Interviewer: The target is a bacterial polymerase beta nucleotidyltransferase domain-containing protein.

Its sequence, possibly just one domain, is: MTVKLEYKEQLILIIHKYLPMATIYLFGSRARGDHSSTSDIDLAVDAGAPIAFSLLLKILSEIDGSTIPMKVDVVDMNSASEAIKESIKREGIIWTK

The starting minibinder is: SKEKIKEVAERIIKYLEEAYKKAPSDDSRQILRTATALEALADDPDDIRIAKKVLTMLKELLKEADEEDRELIKEAIKILEEMLEEEEQ

Structure prediction before any mutation:
């Protein structure tokens, strides 16, 4: 199991509160399957355009206030390096339709 | 003091926003984590757990900072160390 269903549902709700049309990908060790139970959750968010810095902090702050016990990182796909974009396309797991 | 902590946190958040605009994306996650922790500290300057977390993050940030930015980060570290020393008394 890459991410517990209740955490996935919470994260989608938090992100879509601020970015309702965004596509959310899981990437990193949990997407590859080489994670531990304490590994970070790495998310990439594609809003169709770069996400404002203040909006990213708002999202991260709300995630930090949740009951999710591990750290959650959020990457803006439209501000990410080409290497990160390629990693997500290759091994990312789409969480949203 | 609470006002000093809030002021220095806001100054470093502004610095991090500028760094985010220029940084390679590999560094962006750490910038965002550090800025988020600084916002939490500014909202609750008395929280020892947040202050200790921020202090660790600022020391890591100092290793990466350009010479011109180091004095702001050192000032913030000094303020937090003094606050944490006072809380032990």
């Amino acid at each position: 199991m890459t991410v517990k269903l209740e955490y996935k549902e919470q994260l989608i709700l938090i992100i879509h509160k601020y970015l309702p049309m965004a596509t959310i990908y899981l990437f990193g060790s949990r997407a590859r399957g080489d994670h531990s139970s304490t590994s970070d959750i790495d998310l990439a968010v594609d809003a169709g355009a770069p996400i404002a810095f203040s909006l990213l902090l708002k999202i991260l702050s709300e995630i930090d206030g949740s009951t999710i016990p591990m750290k959650v990182d959020v990457v803006d796909m439209n501000s990410a390096s080409e290497a990160i974009k390629e990693s997500i396309k290759r091994e990312g797991i789409i969480w949203t339709k | 003091s609470k006002e000093k902590i809030k002021e220095v946190a806001e100054r470093i958040i502004k610095y991090l926003e500028e760094a985010y605009k220029k940084a390679p994306s590999d560094d962006s996650r750490q910038i965002l984590r550090t800025a988020t922790a600084l916002e939490a500290l500014a909202d609750d300057p008395d929280d020892i757990r947040i202050a200790k977390k921020v202090l660790t993050m600022l020391k890591e940030l100092l290793k990466e900072a350009d010479e011109e930015d180091r004095e702001l980060i050192k000032e913030a570290i000094k303020i937090l160390e003094e606050m944490l020393e006072e809380e032990e008394q």

Designer: All structures and effects here are computed predictions, with no binding measurements behind them.

Interviewer: What happens with the binder mutations S25D and R29M?

Designer: They are predicted to be beneficial, and this becomes the working design. Both lie on helix 2. S25 only grazes the target, whereas D25 hydrogen-bonds to target S81, including its backbone, and packs against I84. M29 gives up arginine's salt bridge to target D42 but reaches the hydrophobic L60. Either change could drive the gain.

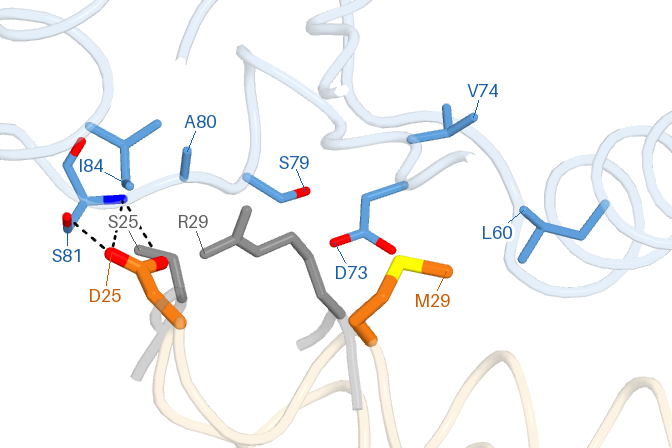
S25D and R29M near target L60, D73, S81 and I84, with old side chains gray, new ones orange and target residues blue. Here and below, any dashes link polar atoms that lie close in one sampled model; some don't hold up in repeat predictions, and the text doesn't count them.

Interviewer: How about E17T with R33K?

Designer: That ranks far worse, with no reliable placement on the target. In the working design, E17 on helix 1 rests against target F53, and R33 on helix 2 forms a salt bridge with target D73. Lysine keeps the charge but may not reproduce arginine's reach and hydrogen bonding.

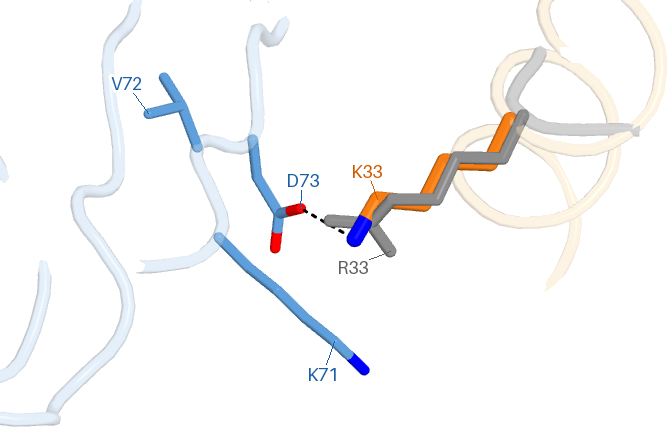
R33K beside target K71, V72 and D73.

Interviewer: And D25L with A35V?

Designer: A large predicted loss, and the binding geometry is uncertain. Leucine cannot make D25's hydrogen bonds to target S81. On helix 2, A35 fits against target F53 and L57, where a branched valine might be cramped.

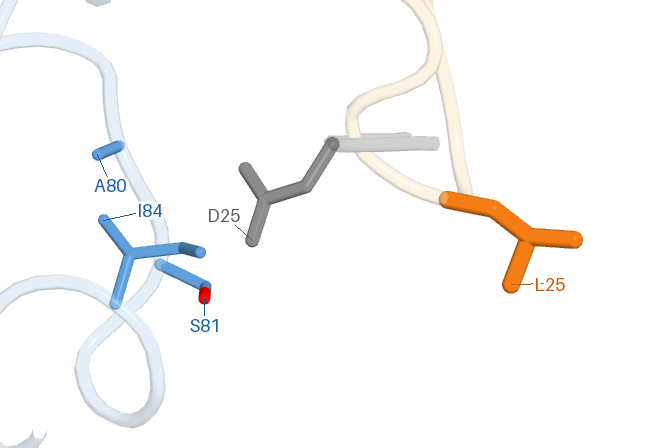
D25L, overlaid on the working design's pose, near target A80, S81 and I84.

Interviewer: What do L32F and E39Q do?

Designer: The pair is predicted to be strongly deleterious. Like leucine, F32 on helix 2 meets target F53, L56 and L60, but binder Y20 on helix 1 loses target L56. Farther along helix 2, Q39 only brushes target L57, against which E39 packs. The larger ring may disturb the surrounding fit.

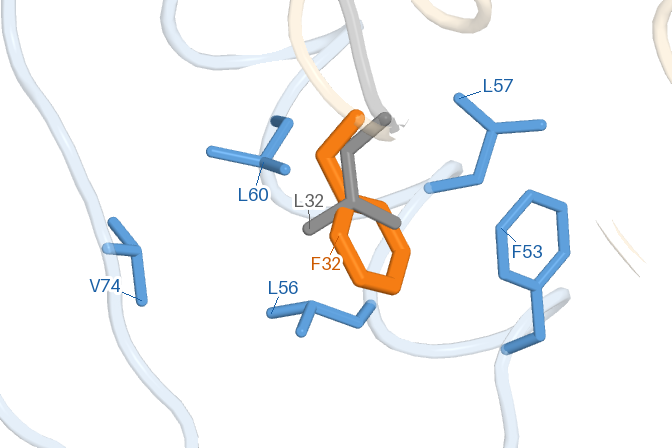
L32F among target F53, L56, L57 and L60.

Interviewer: Where does L16F with R33Q land?

Designer: Far below the working design. Position 16, on helix 1, hardly reaches target F53 with either side chain. Q33 hydrogen-bonds to target K71 and D73 and removes a positive charge near K71, but it sacrifices the D73 salt bridge, which may matter more.

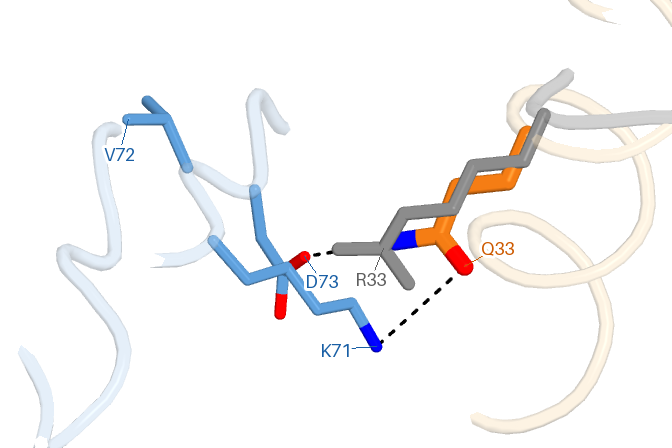
R33Q next to target K71, V72 and D73.

Interviewer: Suppose M29R is paired with T36G?

Designer: The predicted loss is large. R29 regains its salt bridge to target D42 but leaves L60. On helix 2, T36 packs against target L60 and S61, which glycine only skims, and glycine also tends to destabilize helices. Binder Y20 loses target L56, and a new salt bridge from binder K53 to target D64 does not compensate.

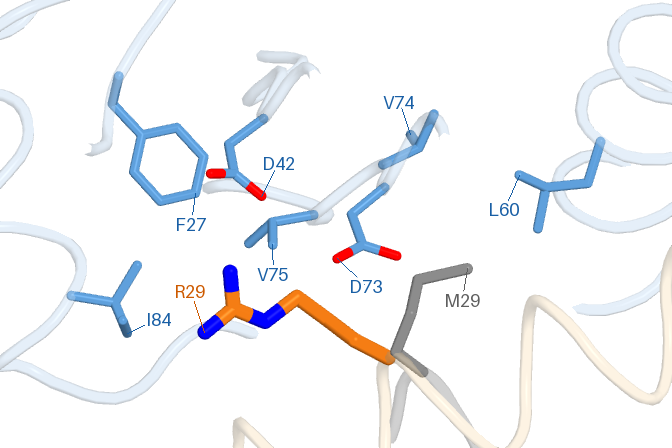
M29R near target D42, L60, D73 and V75.

Interviewer: What about E17V and E39L?

Designer: This design ranks much worse. V17 still lies against target F53, while L39 loses the contact that E39 has with target L57. Greater hydrophobicity does not ensure better packing, although this small contact change hardly explains so large a drop.

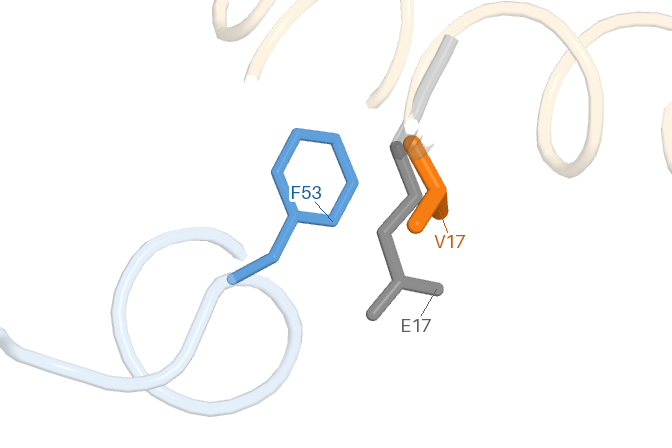
E17V beside target F53.

Interviewer: How do L32Y and R33K fare together?

Designer: They are predicted to be highly deleterious, and the binder shifts. Y32 leaves target F53 and L56 and hydrogen-bonds to D64, while K33 loses the target D73 salt bridge. Binder Y20 gains backbone hydrogen bonds to target V74 and D76, but binder D25 loses S81. The new polar contacts apparently cannot replace the original arrangement.

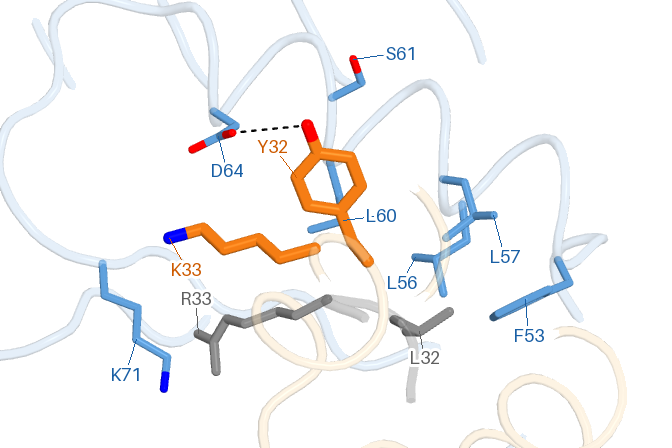
L32Y and R33K with target F53, L56, L60, D64 and K71.

Interviewer: And M29H with T36Q?

Designer: That ranks far worse. H29 keeps target D73 but loses L60, perhaps because a rigid polar ring fits less well than flexible methionine. Q36 retains threonine's packing and adds a hydrogen bond to target D64, yet that is not enough to carry the pair.

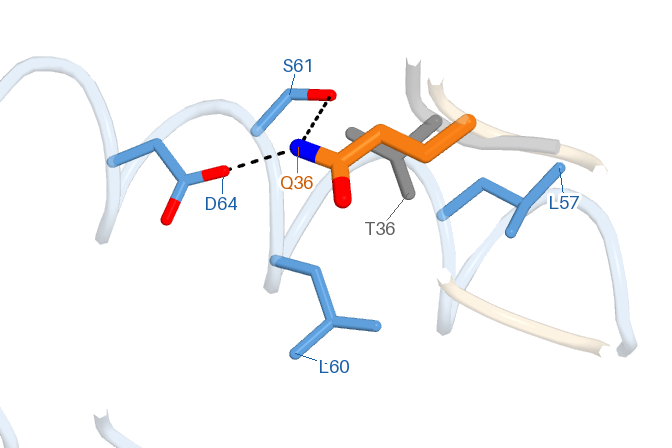
T36Q near target L57, L60, S61 and D64.

Interviewer: What comes of E17M and A35I?

Designer: A large predicted loss, with no dependable model of the complex. Both original residues touch target F53, and A35 also touches L57. As with valine, crowding at position 35 is plausible, but the methionine could also be responsible.

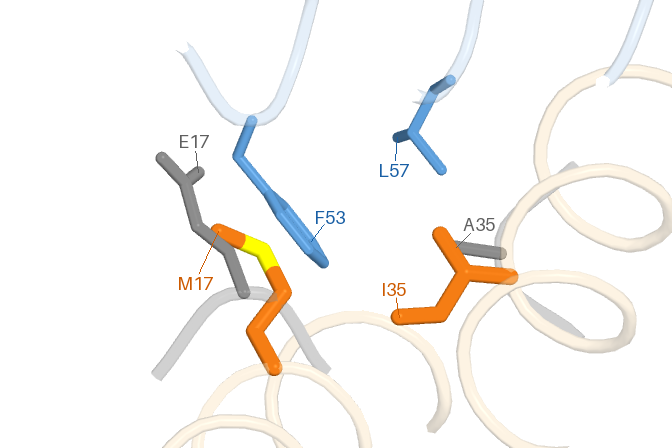
E17M and A35I by target F53 and L57.

Interviewer: How does S28K with T36K compare?

Designer: It ranks better and becomes the working design, keeping D25 and M29. K36 preserves the packing on target L60 and S61 and adds a salt bridge to D64. Lysine suits such a spot, with a hydrocarbon stem and a charged tip. On helix 2, position 28 goes from no steady contact to grazing target S79. K36 is therefore the likelier contributor, though it is not isolated.

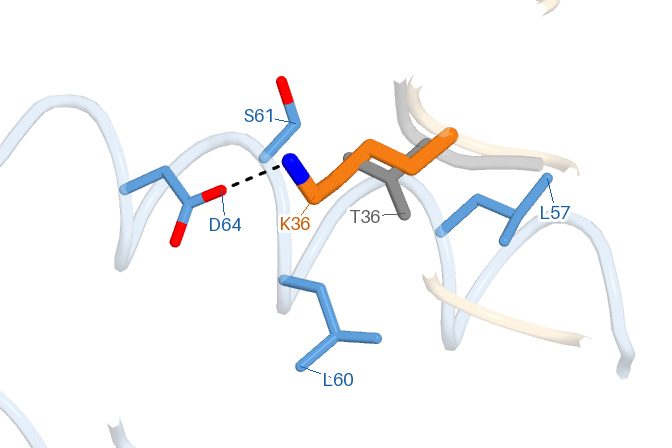
T36K with target L57, L60, S61 and D64.

Interviewer: What about A37Y and D47N?

Designer: They are predicted to be neutral, so the working design stands. Neither original residue has a lasting target contact. Y37 on helix 2 just brushes target D64, and N47, in a loop, stays clear of the interface.

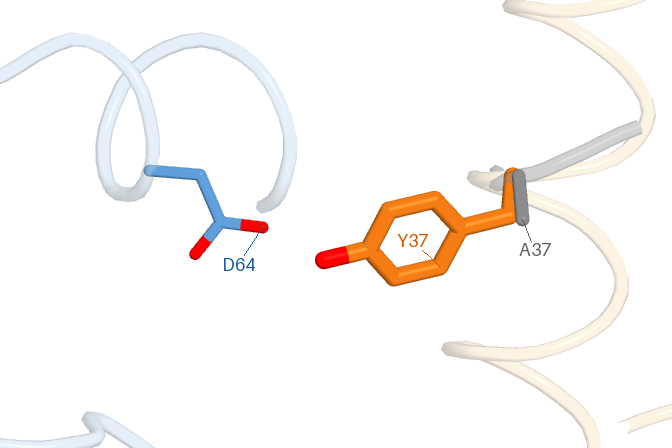
A37Y near target D64.

Interviewer: And L16M with R33Q?

Designer: That is a predicted loss. M16, like leucine, scarcely meets target F53. In this working design, R33 packs on target K71, hydrogen-bonds to the V72 backbone and pairs with D73. Q33 gives up all of that for a slight touch on target L60, which probably explains the decline.

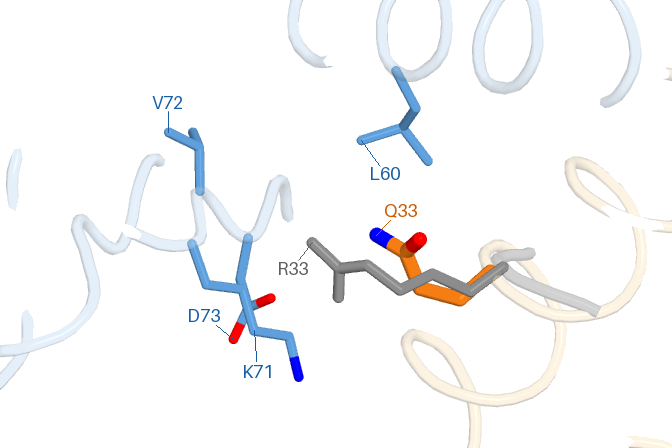
R33Q with target L60, K71, V72 and D73.

Interviewer: What is the effect of A35G and D46E?

Designer: The ranking is about level, and neither is kept. G35 loses target F53 and only grazes L57, but binder L16 and I31 now pack on F53, and binder K36 lies against target D64, possibly making up the difference. Loop position 46 has no stable target contact either way.

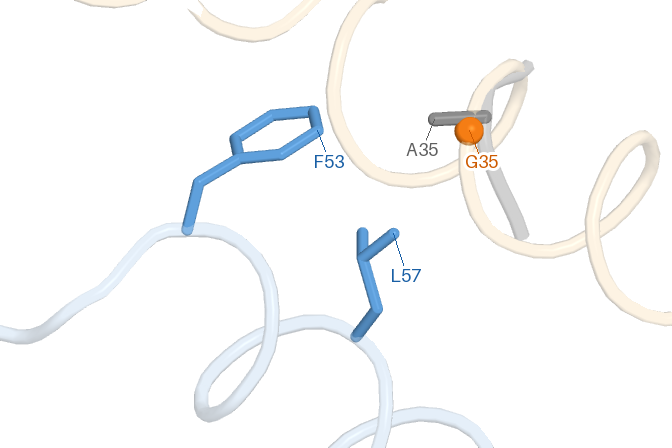
A35G beside target F53 and L57.

Interviewer: How about A37Y with L72M?

Designer: Predicted to be neutral, leaving the working design unchanged. Neither position 37 nor binder position 72, on helix 4, steadily touches the target before or after. Binder R33 gains a salt bridge to target D64 and moves away from K71's like charge, with no evident benefit.

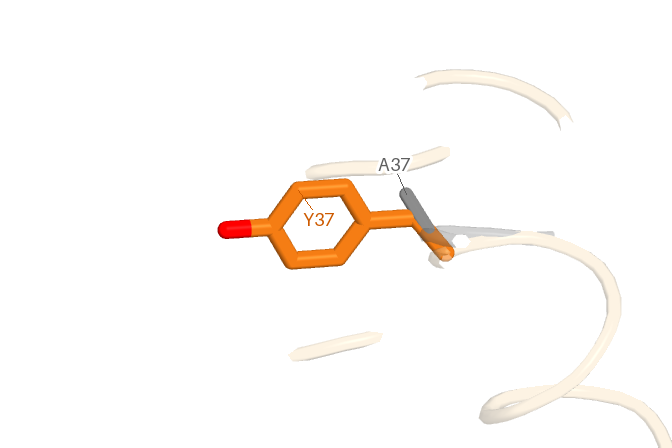
A37Y, with no target residue near enough to draw.

Interviewer: And A35G together with K36G?

Designer: That ranks far worse. G36 loses the target D64 salt bridge, and both glycines barely reach the target. Binder Y20 and M29 lose packing on target L56 and L60, respectively, despite new contacts elsewhere. Since A35G is tolerated alongside D46E, the likely cause is losing lysine, or weakening the helix with adjacent glycines.

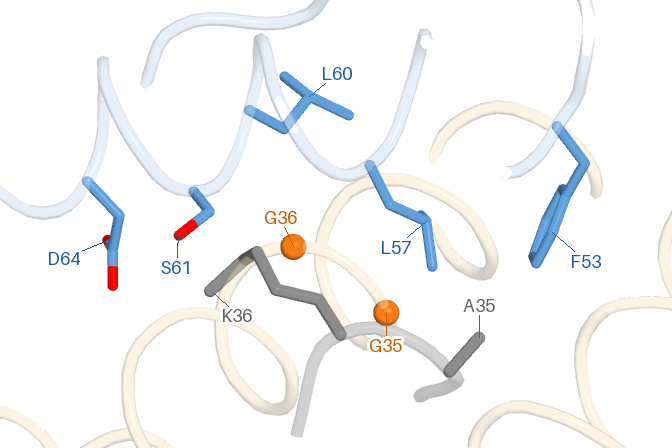
A35G and K36G facing target F53, L57, L60, S61 and D64.

Interviewer: What do R33M and E39F bring?

Designer: A predicted loss. F39 extends the packing from target L57 to K58 and S61. However, M33 keeps only target K71, losing the D73 salt bridge and the V72 hydrogen bond. Binder M29 also slips off target L60 and V74, and binder Y20 off L56. The added packing seems not to cover those costs.

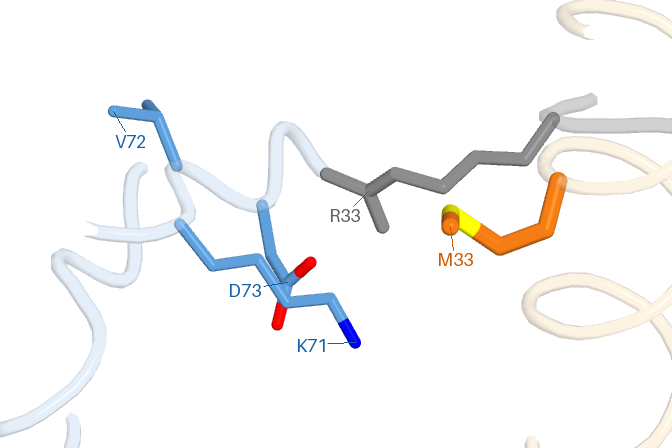
R33M by target K71, V72 and D73.

Interviewer: And L32Y with E39G?

Designer: They are predicted to be severely deleterious, and the binder's position is unresolved. L32 nestles among target F53, L56, L57 and L60, a nonpolar patch that may suit neither tyrosine's bulk nor its hydroxyl. Glycine also removes the side chain that packs on target L57 from position 39.

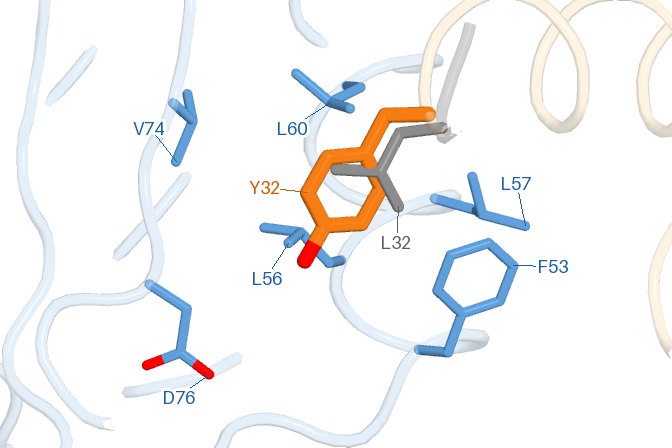
L32Y among target F53, L56, L57 and L60.

Interviewer: Which design comes out best overall?

Designer: The one carrying S25D, S28K, R29M and T36K. It ranks far better than the start, and its predicted interface is confident.

Its sequence is: SKEKIKEVAERIIKYLEEAYKKAPDDDKMQILRTAKALEALADDPDDIRIAKKVLTMLKELLKEADEEDRELIKEAIKILEEMLEEEEQ

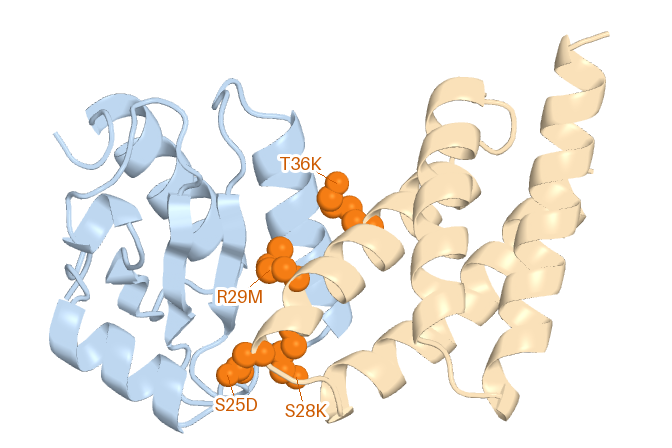
The final complex, with the target pale blue, the binder pale orange and side chains changed from the start as orange spheres.

Interviewer: So what does this target want from a binder?

Designer: The predictions favor a helix laid across the hydrophobic patch of target F53, L56, L57 and L60. On the binder, that means leucine at 32, a small residue at 35 and flexible, nonpolar methionine at 29, with E17, Y20 and E39 packing around them. Polar anchors border the patch: aspartate at 25 for target S81, arginine at 33 for target D73 and the V72 backbone, and lysine at 36 for target D64.

The predictions disfavor designs with aromatics at 32, branched residues at 35, glycine at 36, or replacements for E17, D25, M29, R33 or E39. Because the mutations come in pairs, each individual preference remains an inference. Changes at binder positions 37, 46, 47 and 72, which lie at or beyond the edge of the interface, appear to offer little.